Fitting a nanobody to a glutaredoxin family protein

How can a binder grip a surface that mixes exposed strand backbone and small greasy side chains with acidic groups that are costly to take out of water? That is the problem posed by this site on a glutaredoxin family protein from an Actinomycetes bacterium. All structures and outcomes here are computed, and none has been confirmed by experiment.

Target: MTSPISITFYGRAGCHLCDETRARLESLVGNPFEFDIVEVDIESNDDLHKRYLERIPILEHGGVVLSELGATKDQLVKLMAGVASIARDDNGD

Starting nanobody: QVQLVESGGGLVQVGGSLRLSCVVSGSTLIGASIGWYRQAPGKRREMVADILTSGIPVYAGSVKGRFTISRDNAKKTSYLQMNNVKPEDTGVYYCRLSRFLSYWGQGTQVTVSS

Predicted complex (target, then binder):
């Protein structure tokens, strides 16, 4: 059993674009990729709020920003496929 | 293999304190986020606290000011100090390590008795 690919989603309550992007991203889980998506509310930390407020929703993988200000479903499919093709083995890499 | 082992769970009285530990083997903490998530019966797993890859600690609003997350990179351990616990803090607490892949522990039960 392989560990799922880690995706971090930065957003906040009341962000319409965040809600739409979240729904699109969740629709991709398990088809065919095993993602573990963790949402971070930028209002939980003042430094995050300052840095990210005008950039959310942000998707991040392995410390690298994949997209800002949302993504279409087609864009998310391409981003997730790219991530899956690269991050296959966390053993010593 | 990356393994996460939580400990320190148990029964605690309302207003009391408890410290959870998560020991990581098979990976360094460097370059990773490490955090604590909880799940009560019939509810979705929710973030409690996490130290992001940047080192920034984030907390759920319901625990801010009461819980403190920390990490010791040399010991490959994360701690969750739970103070002034409430009945709604009851649940299974999971440790999560994340870099490119996401790794979860098996969880430790925390039960807050009134």
């Amino acid at each position: 059993m392989t560990s799922p690919i880690s995706i971090t989603f930065y957003g906040r309550a009341g962000c319409h674009l965040c809600d739409e992007t979240r729904a699109r991203l969740e629709s991709l889980v398990g088809n065919p990729f095993e993602f573990d998506i963790v949402e971070v509310d930028i209002e939980s930390n003042d430094d995050l709020h300052k840095r990210y407020l005008e950039r959310i929703p942000i998707l991040e993988h392995g410390g690298v920003v994949l997209s800002e200000l949302g993504a279409t479903k087609d864009q998310l499919v391409k981003l997730m496929a790219g991530v899956a093709s690269i991050a296959r083995d966390d053993n010593g890499d | 293999q990356v393994q996460l082992v939580e400990s320190g769970g148990g029964l605690v009285q309302v207003g009391g304190s408890l410290r959870l530990s998560c020991v990581v083997s098979g990976s360094t903490l460097i370059g990773a986020s490490i955090g604590w998530y909880r799940q009560a019966p019939g509810k979705r797993r929710e973030m409690v606290a996490d130290i992001l890859t940047s080192g920034i600690p984030v907390y759920a609003g319901s625990v801010k000011g009461r819980f403190t997350i920390s990490r010791d990179n040399a010991k490959k351990t994360s701690y969750l100090q739970m103070n002034n616990v409430k009945p709604e803090d009851t649940g299974v607490y999971y440790c999560r390590l994340s870099r490119f892949l996401s790794y979860w522990g098996q969880g430790t039960q925390v039960t807050v008795s009134s």

Numbering runs sequentially along each chain, not by an antibody scheme, and substitutions are always in the binder. Initially, its CDR3 loop lies along the target's S3 to S6 and reaches D36 and D90, while CDR2 meets the target's V40, N45 and L48.

Should Y59R, R96K and Y103R be avoided? Yes, predicted binding drops sharply, and no reliable complex emerges. The binder's R96 forms a salt bridge with the target's D36 and a hydrogen bond to S6, while its Y103 rests against the target's S3 and D90. Lysine keeps the charge but may miss arginine's geometry, though any of the substitutions could be responsible.

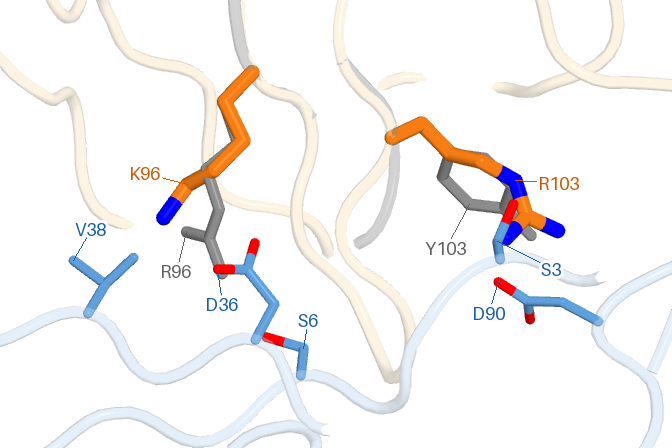
R96K and Y103R overlaid on the earlier pose near target S6, D36 and D90, with old side chains gray, new ones orange and target residues blue. In every panel, a dashed line is a polar contact in that particular model; only those that persist from model to model count as bonds in the text.

Would a variant with R96L, R99S and Y103L be a stronger or a weaker candidate? Much weaker, the prediction suggests, with no dependable placement. Leucine cannot make the salt bridge at 96 and lacks the ring at 103. The binder's R99 only grazes the target, so its contacts explain little.

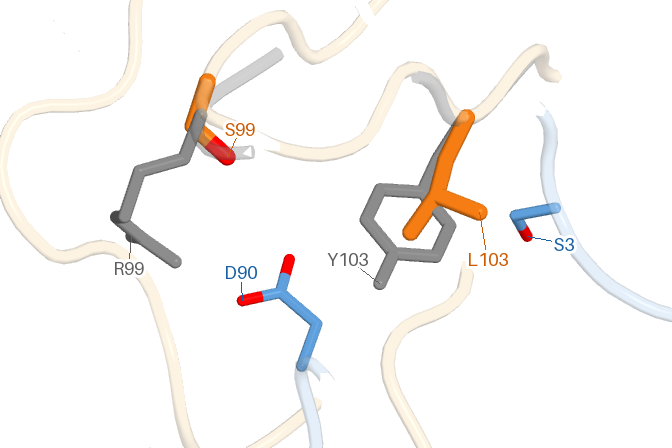
R99S and Y103L overlaid on the earlier pose near target S3 and D90.

What are S27A, Y59H and L101R likely to do to binding? Likely enhance it, and this becomes the best design so far. The binder's L101 lies against the target's S3, I5 and D90. Arginine keeps S3 and I5, adds P4, and hydrogen-bonds to N91 and the S3 backbone. A long side chain with a polar tip plausibly suits these loops. Binder positions 27 and 59 still make little or no contact, but their share cannot be separated out.

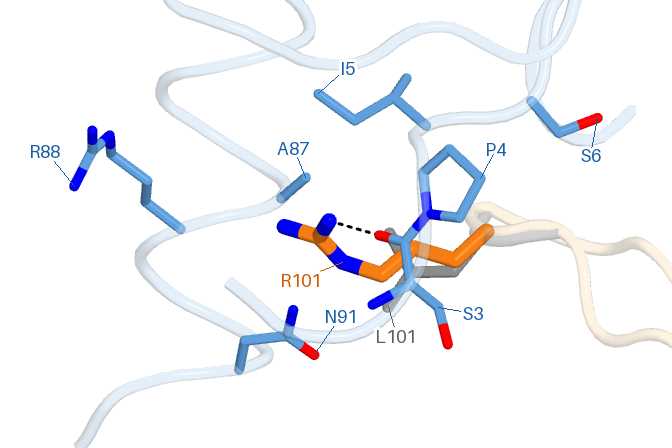
L101R beside target S3, P4, I5 and N91.

A basic question: what do I30S, H59Y and R101D do to affinity? They greatly reduce predicted affinity, leaving the complex uncertain. The binder's I30 has no steady contact, and H59Y restores a starting residue. Suspicion falls on the aspartate, which is shorter than arginine and brings negative charge near the target's D90.

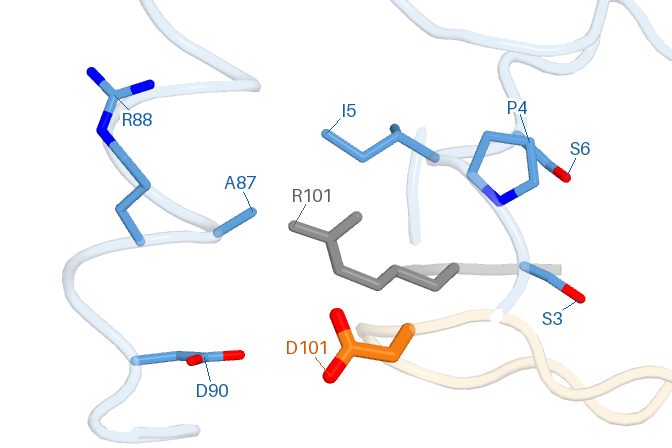
R101D near target S3, I5 and D90.

If the binder carried L52V, P57Q and R96H, would binding get stronger? No, it is expected to stay about the same, so none is kept. The binder's V52 meets the target's V40 instead of L48, its T53 gains a hydrogen bond to the target's E60, and Q57 preserves the backbone bond to the target's N45. Histidine at 96 gives up the links to the target's D36 and S6. The salt bridge thus appears dispensable here, perhaps offset by the gains.

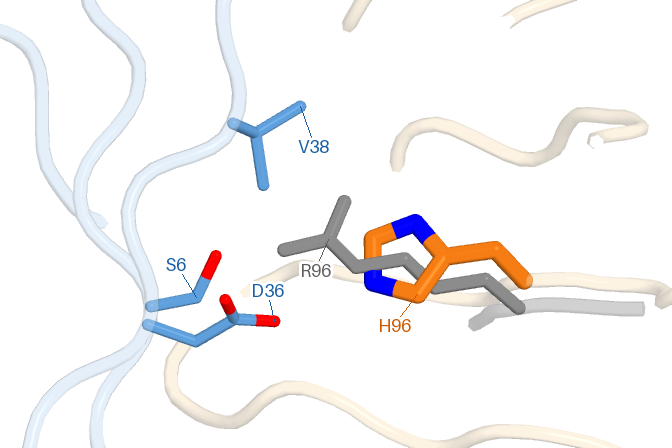
R96H beside target S6, D36 and V38.

Should T53R, I56E and Y103S be avoided? Yes, modelled binding falls steeply, without a trustworthy pose. Glutamate replaces the binder's greasy contact with the target's N45 and R51, serine removes the ring beside the target's S3, and arginine adds bulk near its E60 and G63. Any could be costly.

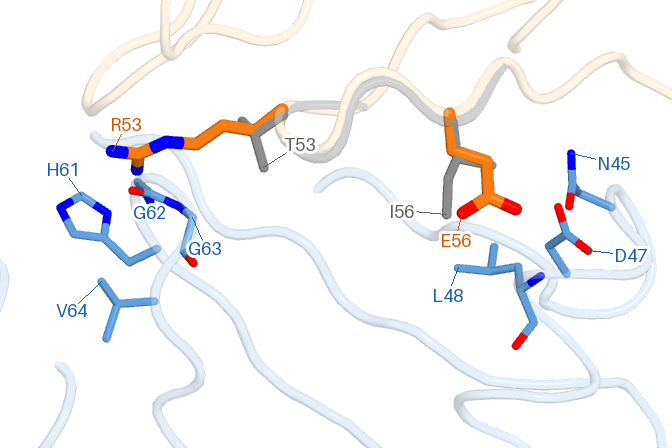
I56E and T53R overlaid on the earlier pose near target N45, L48 and G63.

Would R96P, S98K and Y103Q make a stronger or a weaker candidate? Far weaker, it seems, since the prediction finds no convincing arrangement. Proline may distort the base of CDR3, lysine replaces the small hydroxyl bonded to the target's S6, and binder position 103 again loses its ring.

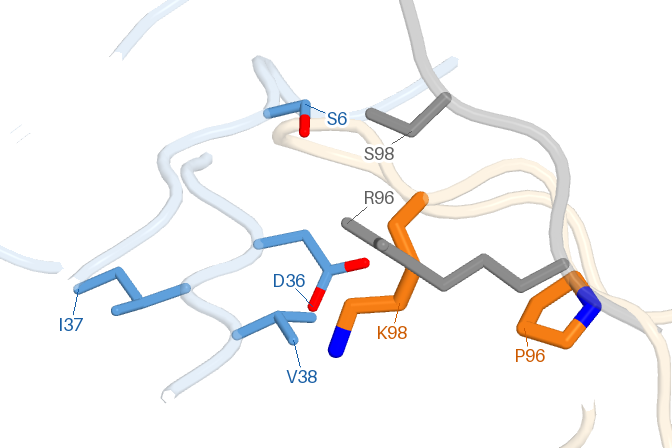
S98K and R96P overlaid on the earlier pose near target S6, D36 and V38.

What are I56F, P57V and R101G likely to do to binding? Likely diminish it greatly, and the modelled complex is unreliable. Glycine removes the side chain that spans the target's S3 to I5 and N91. The other substitutions add bulk and remove proline's rigidity beside the target's N45, so the cause remains open.

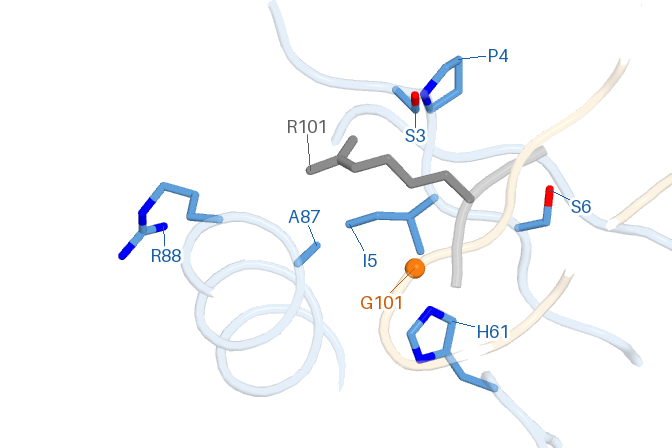
R101G near target S3, P4 and I5.

What do L52V, R96H and R101Y do to affinity? They raise predicted affinity, and all are carried into the best design so far. The binder's Y101 keeps the target's S3, P4 and I5 and trades N91 for R88, hydrogen-bonding to that residue's backbone, while its own backbone bonds to D90. The binder's A27 and T28, in CDR1, now engage the target's D90 too. Its V52 meets the target's Y10 and V40, and its T53 bonds to E60, while H96 only brushes the surface. L52V and R96H were neutral alongside P57Q, which points to tyrosine as the gain, unless P57Q was masking a benefit.

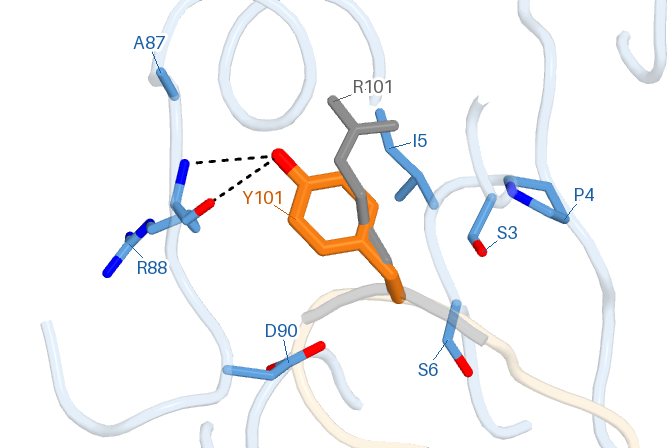
R101Y beside target S3, P4, I5, R88 and D90.

If the binder carried S54N, P57D and V58K, would binding get stronger? No, it is predicted to weaken considerably. The binder's N54 has no steady contact, D57 keeps the backbone bond to the target's N45, and K58 lies along the target's V40, N45 and L48. Meanwhile the binder's V52 loses the target's Y10 and V40, and its T53 loses the E60 bond. New charges beside a greasy patch may unsettle CDR2.

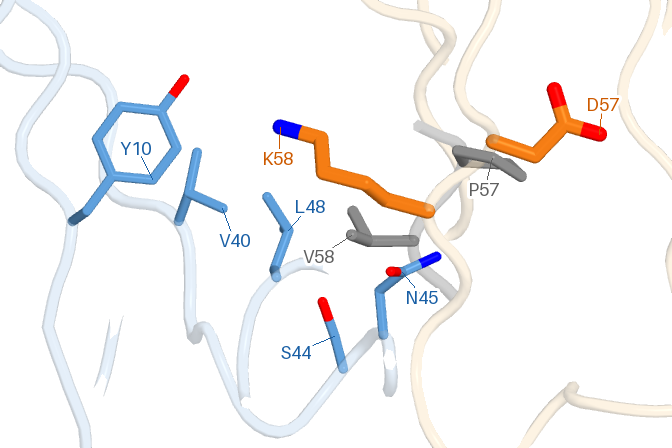
V58K and P57D near target V40, N45 and L48.

Should V52L, Y101F and Y103I be avoided? Yes, computed binding drops a long way. Phenylalanine still covers the target's S3 to I5 but, lacking tyrosine's hydroxyl, loses R88. Isoleucine drops the hydrogen bond that the binder's Y103 now makes to the target's D90, and CDR1 releases D90 as well. Leucine returns to the target's L48, and the E60 bond disappears. The hydroxyls look useful, though neither is tested alone.

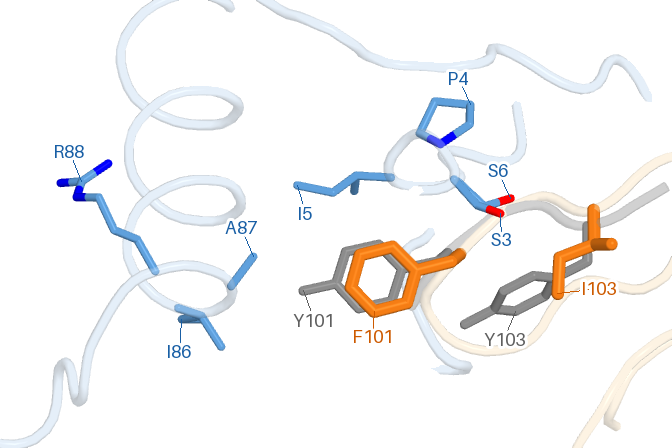
Y101F and Y103I near target S3, I5 and R88.

Would T28Y, R99S and F100L give a stronger or a weaker candidate? Much weaker, by prediction, with no settled pose. The original binder residues all make backbone hydrogen bonds, T28 to the target's D90, R99 to its G62, and F100 to its S6 and D90. The new residues could in principle keep these, so the cost may lie in loop shape or in losing the ring against the target's H61, G62 and R88.

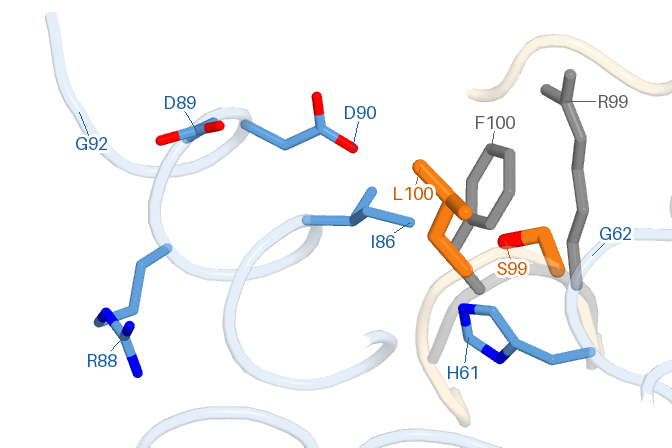
F100L and R99S near target H61, G62, R88 and D90.

What are H59V, F100L and S102R likely to do to binding? Likely diminish it sharply. The binder's V59 remains peripheral, and its L100 loses the target's G62 and R88. Arginine at 102 gains a salt bridge with the target's D36 but forfeits serine's backbone pairing with P4. The pose shifts and CDR1 leaves the target's D90, suggesting that a new charge pair cannot make up for the disturbed fit.

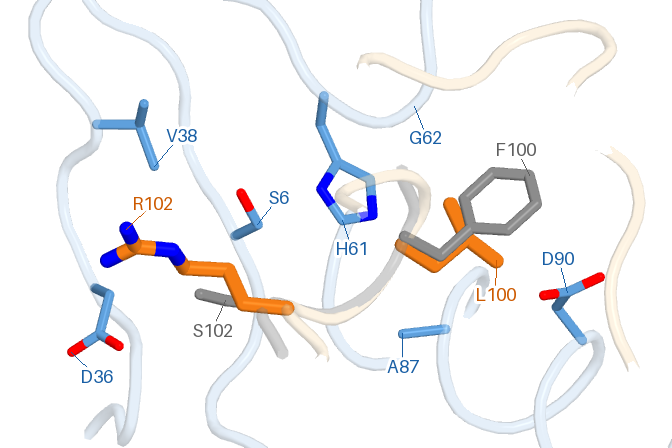
F100L and S102R near target S6, D36, H61 and D90.

What do A27L, S98F and Y103L do to affinity? They reduce it heavily in the prediction, which cannot place the binder securely. Larger side chains may crowd the target's D90 and S6, while the substitutions at 98 and 103 remove hydroxyls bonded to those same residues.

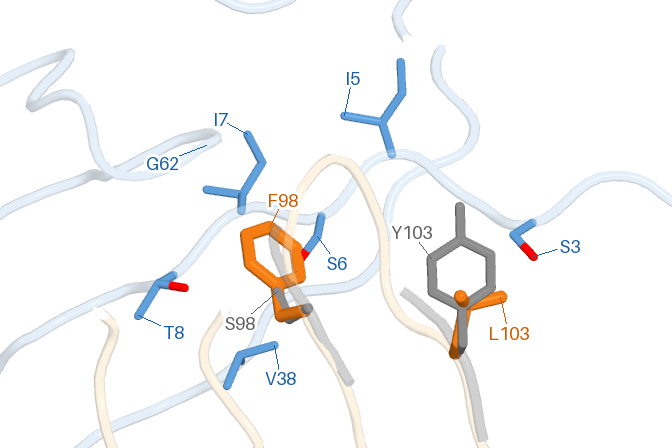
S98F and Y103L overlaid on the earlier pose near target S3, S6 and T8.

If the binder carried S54A, R99Y and Y101L, would binding get stronger? No, it is expected to weaken greatly. The binder's A54 stays marginal, and Y99 keeps the backbone bond to the target's G62 but loses D90. Leucine at 101 retains only the target's S3 and I5. The binder's F100 also loses the target's R88 and CDR1 loses D90, so release of that target loop is a plausible cause.

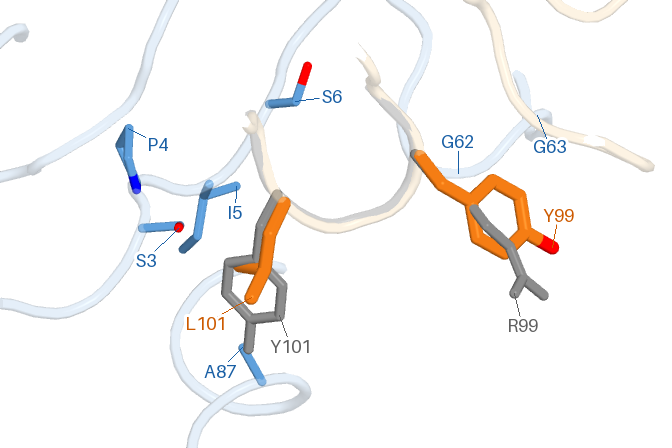
Y101L and R99Y near target S3, I5 and G62.

Should A27S, T28S and V52L be avoided? Yes, predicted binding drops markedly. The binder's S27 gains a hydrogen bond to the target's D90 backbone, but S28 loses threonine's bond there. Leucine again meets the target's L48 rather than Y10 and V40, and the binder's T53 lets go of the target's E60 and G63. Even conservative substitutions can apparently unseat neighbouring contacts.

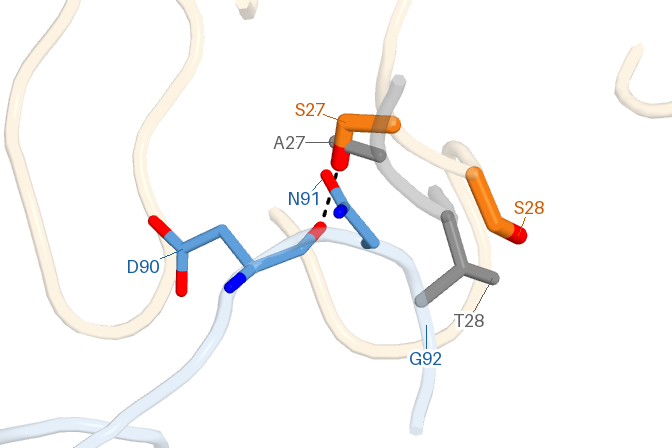
T28S and A27S near target D90, N91 and G92.

The best design overall comes from the trial of L52V, R96H and R101Y, and its predicted binding is far better than the start's. It carries S27A, L52V, Y59H, R96H and L101Y.

Final nanobody: QVQLVESGGGLVQVGGSLRLSCVVSGATLIGASIGWYRQAPGKRREMVADIVTSGIPVHAGSVKGRFTISRDNAKKTSYLQMNNVKPEDTGVYYCHLSRFYSYWGQGTQVTVSS

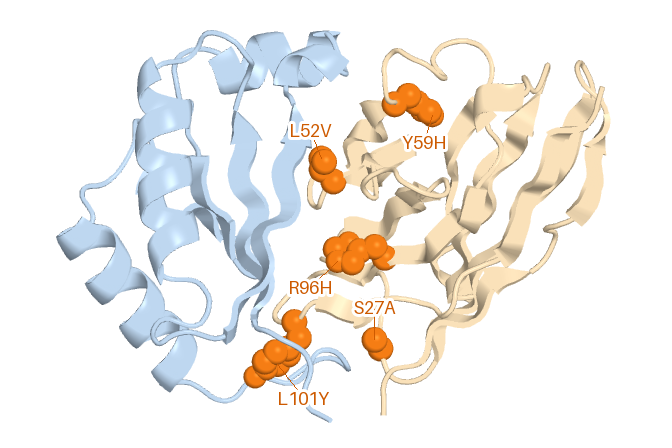
The final complex, with the target pale blue, the binder pale orange and side chains that differ from the start as orange spheres.

What does this target want? The predictions favor a CDR3 whose backbone pairs with the target's P4, S6 and G62, with small serines at binder positions 98 and 102 and phenylalanine at 100. They favor tyrosines at 101 and 103, offering rings for the target's N-terminal stretch and hydrogen bonds to its R88 and D90, with A27 and T28 in CDR1 also holding D90. In CDR2 they favor compact V52 against the target's Y10 and V40, T53 toward its E60, and nonpolar residues at 56 and 58. A salt bridge from binder position 96 appears optional. Since substitutions were only tried in groups, the cautions are inferences: avoid bulk at 98 and 102, loss of the rings at 100, 101 and 103, and new charges in CDR2.